# Mutating a nanobody against a polyketide synthase acyl carrier protein

The target is the polyketide-8 synthase acyl carrier protein from Myxococcota.

Target sequence: MSAQSQVLNELLTLAAERFRKERSELDEAADMFDALDIDSMQALSLLSALEEKFGVEIPDYEVQDVRTFAELADVVASRI

Starting nanobody, numbered sequentially along the chain: QVQLQESGGGLVQAGGSLRLSCAASGSLSRRAVMGWYRQAPGKQREFVAISSSEGTEYAGSVKGRFTISRDNAKNTVYLQMNSLEPEDTAVYYCNVLQGFTHYWGQGTQVTVSA

Structure prediction before any mutation:
Amino acid sequence: MSAQSQVLNELLTLAAERFRKERSELDEAADMFDALDIDSMQALSLLSALEEKFGVEIPDYEVQDVRTFAELADVVASRI
Amino acid sequence: QVQLQESGGGLVQAGGSLRLSCAASGSLSRRAVMGWYRQAPGKQREFVAISSSEGTEYAGSVKGRFTISRDNAKNTVYLQMNSLEPEDTAVYYCNVLQGFTHYWGQGTQVTVSA
């Protein structure tokens, strides 16, 4: 399993659990702020959880244009 | 993209009040986090107040004296500054966090004379 696929799977699982969404309804290409109905502080909390799970640190400038789950997973995976 | 225009700064005597405004243009989500930061001469920019979907938060040094509010219909955030003191002198910056992107205003000068 690729690093990106591992991160994406964990991200979707974590997002569904944290924000009480159906895992099956989360499309990797969707805008996660809209799909989860969350603000930026809630999204940063989700990113922090991924950083802890995968043991990485992501500089702010690497995520500033990220909107979709797939995009966030790509950034995190690049640091594994 | 989001562009920010601050207004309301100026010169005021200690004990006085000012109200800062920041109008955001462009496609601003109601989920955007809007806030105020300030930078005094020779110091680093510091947090003042934010308004998010979960409520408001203030720096300890301004709590009880400053009030952040927002009008989502106008895409505008306000900072009511009461009981101003010389140590509040700074350039005040509006900030919007939308997605993972910070947008900054150009700043408005607030000067509090003794």

All structures and mutation effects here come from computation, and none has been measured in an experiment.

## The CDR1 loop

Trial 1 is Arg31→Tyr in the binder's CDR1, and the predicted outcome is a large gain in binding. The arginine forms salt bridges with target Asp34 and Asp37 and rests against Asp39. Tyrosine gives up those bridges, but lies against target Phe33, Asp34, Ile38 and Asp39 and hydrogen bonds to Asp34. It also gains hydrogen bonds to target Ser40, including one between the two backbones.

Other contacts shift too. Binder Arg30 takes over the bridge to target Asp34, and binder Val33 and Leu97 gain packing while Ile50 and Phe100 lose some. The benefit may therefore come from how the whole nanobody settles as much as from the ring itself. Tyr31 is carried forward.

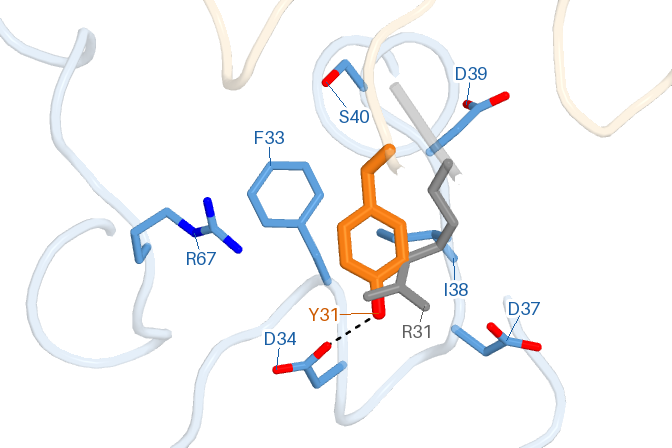
Arg31→Tyr, with the old side chain in gray, the new one in orange, and target residues including Phe33, Asp34, Asp37, Asp39 and Ser40 in blue. Dashes in these pictures mark polar contacts in a single prediction; the description keeps to bonds found in a majority of the models.

## The middle of CDR3

Carrying Gly99→Gln in trial 2, the binder is predicted to bind about as well as the running best. Gly99 makes a backbone hydrogen bond to target Ser40. Glutamine keeps it, reaches target Phe33 and Arg67, and hydrogen bonds to the backbone of Gln64. Meanwhile, binder Tyr31 loses contact with target Ile38, and binder Leu97 loses its backbone bond to target Ser40. The gains and losses may cancel, and glycine stays.

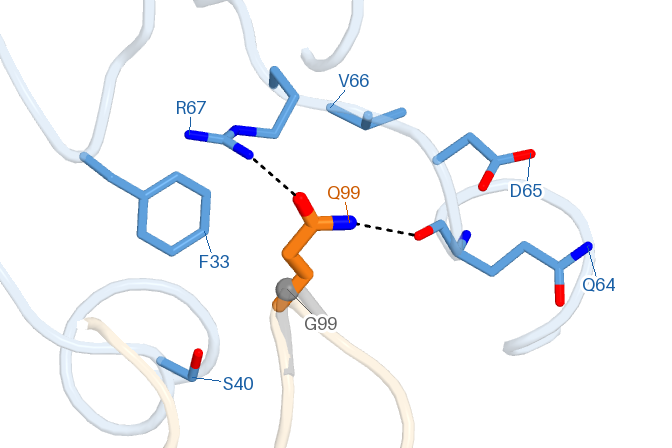
Gly99→Gln, shown with target Phe33, Ser40, Gln64 and Arg67.

Trial 3, Phe100→Ala: a far worse binder, by prediction. In the running best, Phe100 sits among target Met32, Ala43, Leu44, Leu47, Val63 and Val66, a hydrophobic pocket formed mostly by helices. With alanine, the nanobody cannot be placed on the target reliably, so there are no new contacts to interpret. A methyl group presumably fills too little of the pocket to anchor the loop. The mutation is dropped.

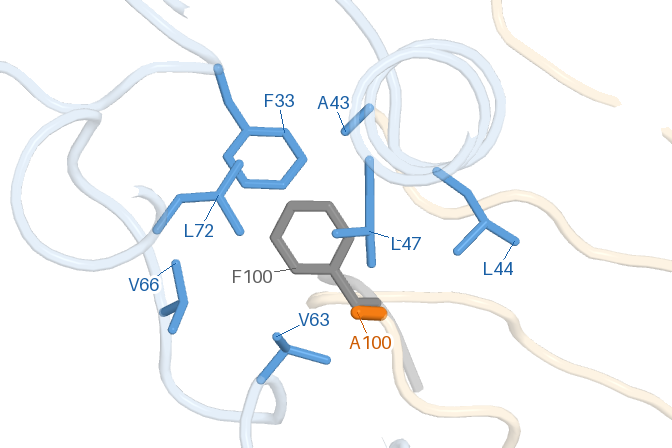
Phe100→Ala laid onto the earlier design's pose, with target Phe33, Ala43, Leu44, Leu47, Val63, Val66 and Leu72.

With Gly99→Ser in trial 4, affinity for the target is expected to stay put. Serine preserves the backbone bond to target Ser40 and adds contact with Phe33, while binder Tyr31 again slips off target Ile38. Together with the glutamine result, this suggests that position 99 has room for a side chain but contributes mainly through its backbone. The running best keeps glycine.

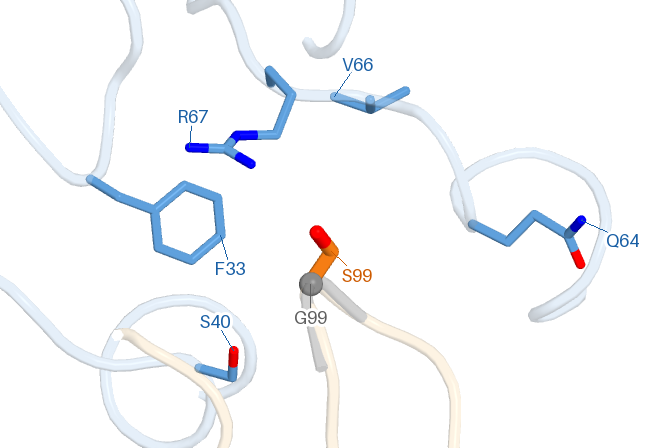
Gly99→Ser beside target Phe33, Ser40, Gln64, Val66 and Arg67.

The computed outcome of Phe100→Leu, trial 5, is no real change in binding. Leucine still touches target Ala43, Leu44, Val63 and Val66, though it no longer reaches Met32 or Leu47. Target Ser40 also loses a backbone hydrogen bond from binder Tyr31 and packing from binder Val33. A fairly large aliphatic group apparently fills the pocket well enough, so aromaticity does not look essential. With no gain, Phe100 remains.

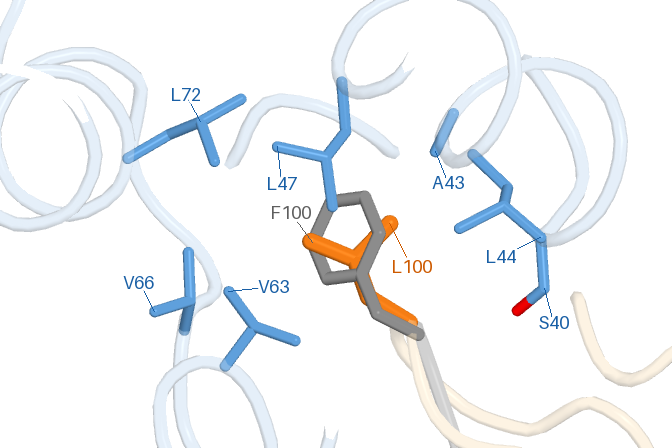
Phe100→Leu among target Ala43, Leu44, Leu47, Val63 and Val66.

Carrying Phe100→Ile in trial 6, the binder is predicted to bind far worse than the running best. The ring's pocket contacts give way to a complex too uncertain to read. Isoleucine and leucine are isomers of similar hydrophobicity, which points to shape as the difference. Isoleucine branches at the beta carbon, next to the backbone, and that may crowd the pocket entrance or strain the loop. Phenylalanine is retained.

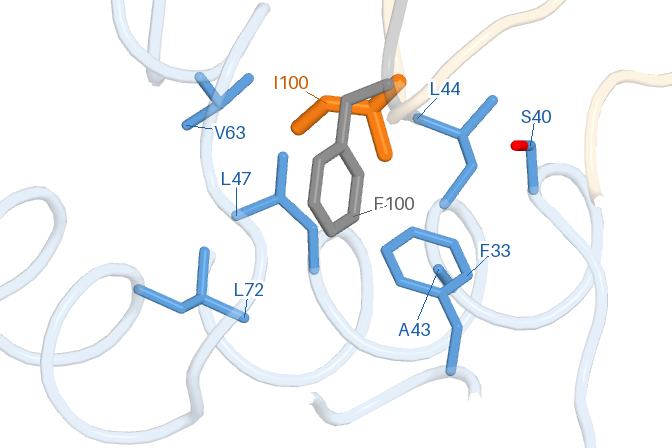
Phe100→Ile, with target Phe33, Ala43, Leu44, Leu47 and Val63.

## CDR2 beside target Asp39

Trial 7, Ser52→Asp: a weaker binder in the prediction. Binder Ser52 only grazes target Asp39 and Met41, so it has little contact to lose. The aspartate, however, puts a negative charge close to that of Asp39, and repulsion is the likely cost. Even a peripheral position can matter once it carries a charge. The design keeps serine.

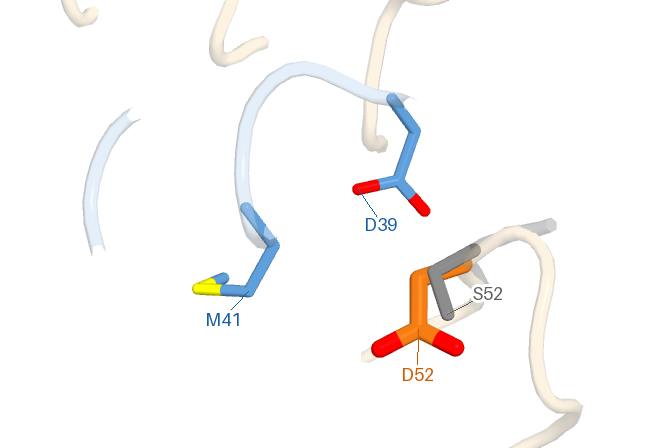
Ser52→Asp next to target Asp39 and Met41.

## The hydrophobic pocket and its rim

With Phe100→Val in trial 8, predicted affinity falls sharply. Where phenylalanine spans the pocket from target Met32 to Val66, valine yields no dependable binding arrangement. It is both small and beta-branched, so it may combine the problems suspected for alanine and isoleucine. Being hydrophobic does not seem to be enough here, and the mutation is discarded.

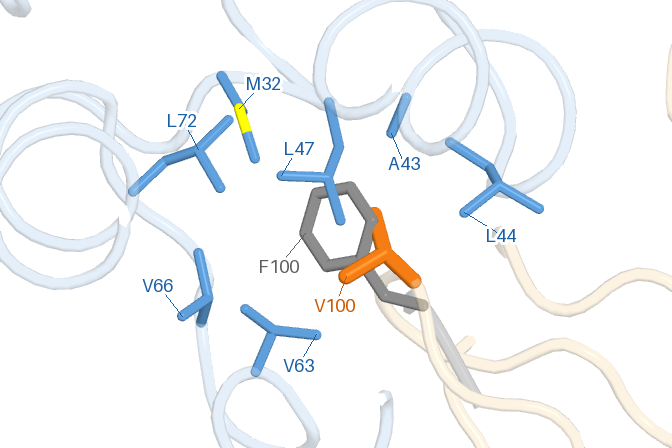
Phe100→Val, shown with target Met32, Ala43, Leu44, Leu47, Val63 and Val66.

Trial 9 is Thr101→Val, and the modelled outcome is a gain in binding. Binder Thr101 hydrogen bonds to the backbone of target Gln64 in the starting design, but in the running best it only brushes Asp60 and Gln64. Valine, nearly the same shape with a methyl in place of the hydroxyl, packs against both.

A plausible reading is that an underused polar group has been traded for useful nonpolar contact, since even polar target residues offer carbon atoms to lean on. Binder Leu97 loses its backbone bond to target Ser40 along the way. Val101 joins Tyr31 in the running best.

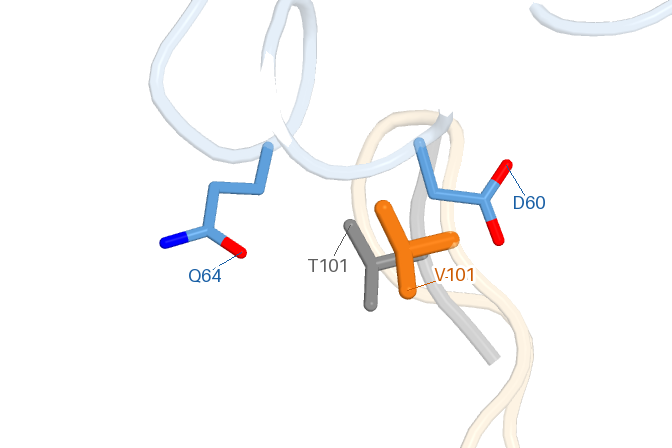
Thr101→Val beside target Asp60 and Gln64.

## Around target Ser40 and Met41

Carrying Ser52→Lys in trial 10, the binder is expected to bind much like the running best. A positive charge near target Asp39 could in principle form a salt bridge, but none appears. Lysine, like serine, only skims target Asp39 and Met41, although binder Leu97 regains its backbone bond to target Ser40. A penalty for one charge does not guarantee a reward for its opposite, perhaps because a flexible lysine can remain in water. Ser52 stays.

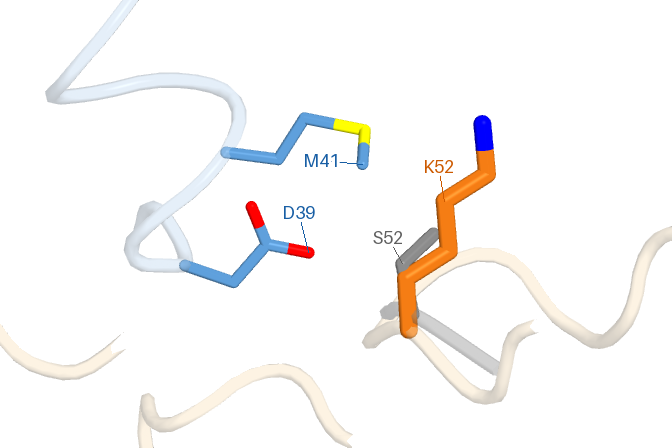
Ser52→Lys, with target Asp39 and Met41.

Trial 11, Leu97→Phe in CDR3: predicted to be a worse binder. Leucine lies against target Ser40, Met41 and Leu44, and phenylalanine keeps all three while adding a backbone hydrogen bond to Ser40. The losses are elsewhere. Binder Tyr31 picks up target Asp37 but drops a backbone bond to Ser40, binder Val33 leaves target Ser40, and binder Val101 leaves target Asp60. The bulkier ring may be nudging its neighbours out of place, and leucine is kept.

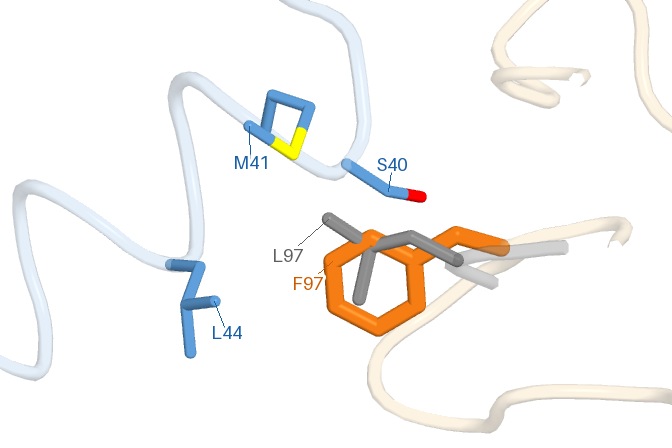
Leu97→Phe against target Ser40, Met41 and Leu44.

## CDR3 in and around the pocket

With Phe100→Trp in trial 12, affinity is expected to decrease. Tryptophan keeps most of the pocket contacts, adds target Phe33 and Gln64, and hydrogen bonds to the backbones of Val63 and Val66. It misses target Leu72, which phenylalanine reaches in the running best, and binder Val101 comes away from target Asp60. The larger, more polar indole may sit less comfortably in the pocket despite its added interactions. Phe100 is retained.

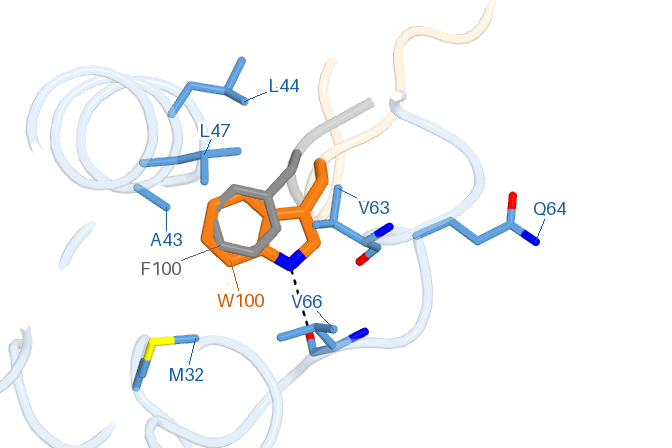
Phe100→Trp among target Met32, Ala43, Leu44, Leu47, Val63, Gln64 and Val66.

The predicted outcome of Val101→Ala, trial 13, is a loss of binding. Alanine still meets target Gln64 but falls short of Asp60. This supports the idea that valine helps by spanning both residues. The same Asp60 contact disappears with Leu97→Phe and Phe100→Trp, although those mutations change other things too. Valine stays.

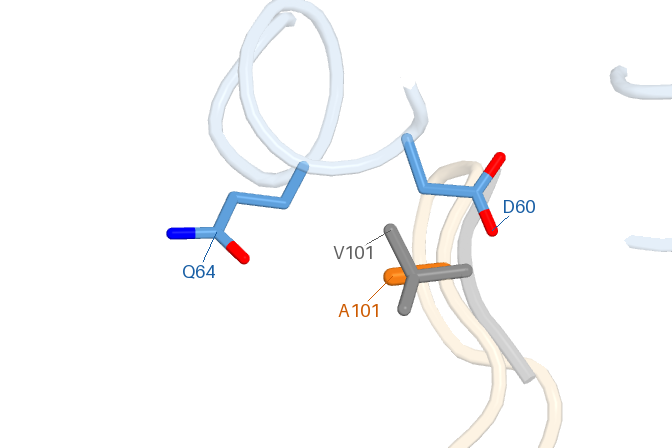
Val101→Ala, shown with target Asp60 and Gln64.

Carrying Gly99→Gln in trial 14, this time alongside Val101, the binder is again predicted to match the running best. Glutamine keeps glycine's backbone bond to target Ser40, rests on Phe33 and Arg67, and bonds to the backbone of Gln64. Nothing is lost elsewhere now, so cancelling contacts cannot be the whole story of trial 2. Ordering and desolvating a flexible polar side chain may cost about as much as it returns. Glycine remains.

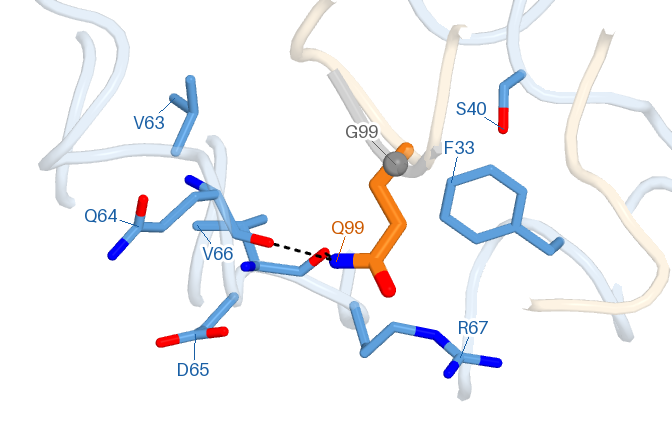
Gly99→Gln, with target Phe33, Ser40, Val63, Gln64 and Arg67.

Trial 15, Gln98→Asn: computed to be a better binder. The mutation shortens the side chain by one methylene, and both versions make only glancing contact with target Ser40, so direct contacts do not explain the gain. Neighbouring binder Leu97 recovers its backbone bond to target Ser40, which could reflect a better-seated loop. However, that bond also returns with Ser52→Lys, without any benefit. Asn98 is carried forward with Tyr31 and Val101.

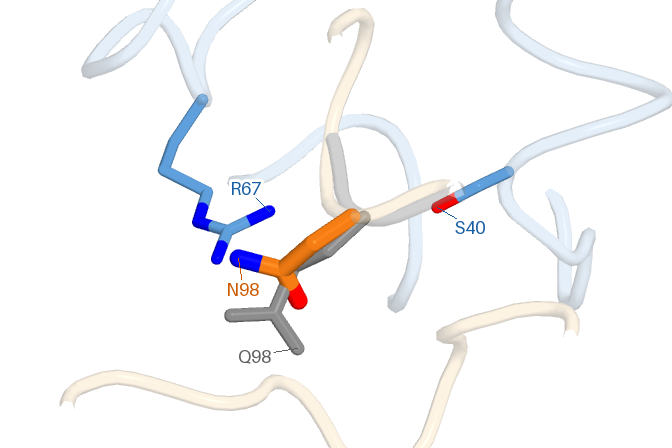
Gln98→Asn near target Ser40 and Arg67.

## The CDR1 and CDR2 side of the interface

With Ile50→Val in trial 16, predicted affinity holds roughly steady. This CDR2 isoleucine leans on target Met41 in the starting design but hardly reaches it in the running best. The shorter valine makes no consistent contact with the target. Such a marginal interaction seems to be dispensable, and Ile50 is left in place.

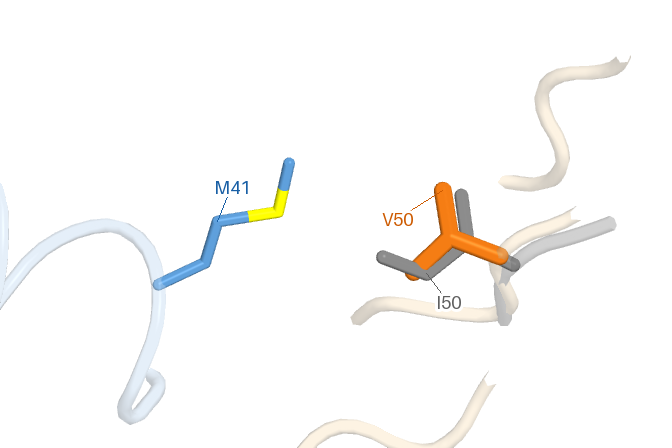
Ile50→Val, shown with target Met41.

Trial 17 is the reversion Tyr31→Arg, and the computed outcome is no real change in binding. Arginine replaces tyrosine's contacts along target Phe33, Asp34 and Asp39 with packing on Phe33 and Asp37, salt bridges to Asp34 and Asp37, and hydrogen bonds to the backbones of Phe33 and Ile38. Binder Phe100 loses touch with target Leu72.

Unlike the starting arginine, this one has the same backbone hydrogen bonds to target Ser40 as tyrosine. That suggests the large gain in trial 1 reflects how the loop is seated, and that with Asn98 and Val101 present, either side chain supports that seating. Neither CDR3 mutation can be singled out as the cause. Tyr31 is kept.

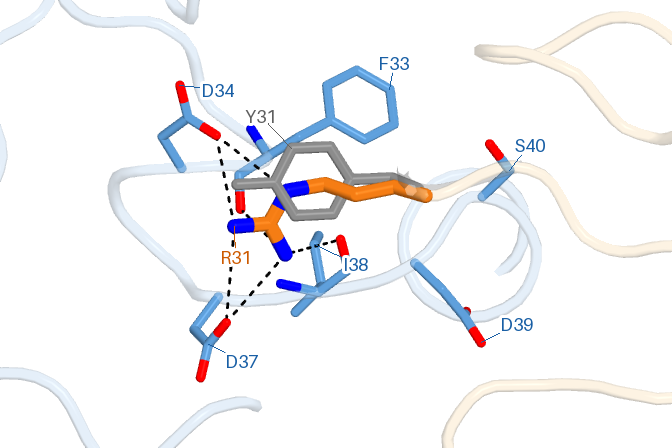
Tyr31→Arg beside target Phe33, Asp34, Asp37, Ile38, Asp39 and Ser40.

## The interface as a whole

The overall best design is Arg31→Tyr/Gln98→Asn/Thr101→Val. It is predicted to bind far better than the starting nanobody, and its interface is modelled with confidence.

Final sequence: QVQLQESGGGLVQAGGSLRLSCAASGSLSRYAVMGWYRQAPGKQREFVAISSSEGTEYAGSVKGRFTISRDNAKNTVYLQMNSLEPEDTAVYYCNVLNGFVHYWGQGTQVTVSA

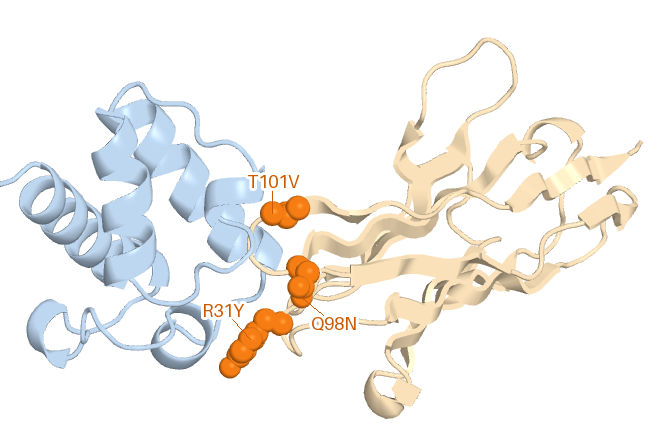
The whole final complex, with the target in pale blue, the binder in pale orange, and side chains that differ from the start as orange spheres.

The predictions favor a hydrophobic anchor of the proper shape at binder position 100, in the pocket lined by target Met32, Phe33, Ala43, Leu44, Leu47, Val63, Val66 and Leu72. Phenylalanine and leucine both serve. Beside the anchor, they favor leucine at 97 against target Ser40, Met41 and Leu44, and valine at 101 across target Asp60 and Gln64. Asparagine is preferred to glutamine at 98, for reasons that remain unclear.

The polar side of the modelled interface centres on target Ser40, which is held by backbone hydrogen bonds from binder residues 31, 97 and 99. Glycine is enough at 99. Tyrosine suits 31 in both backgrounds tested, whereas arginine matches it only with the CDR3 mutations present. Binder Arg30 pairs with target Asp34, binder Val33 and Ser53 meet target Asp39, and binder Gln1 bonds to target Gln64, though no trial tests these positions.

The predictions argue most strongly against small or beta-branched residues at binder position 100. They also disfavor tryptophan there, phenylalanine at 97, trimming 101 to alanine, and a negative charge at 52 next to target Asp39.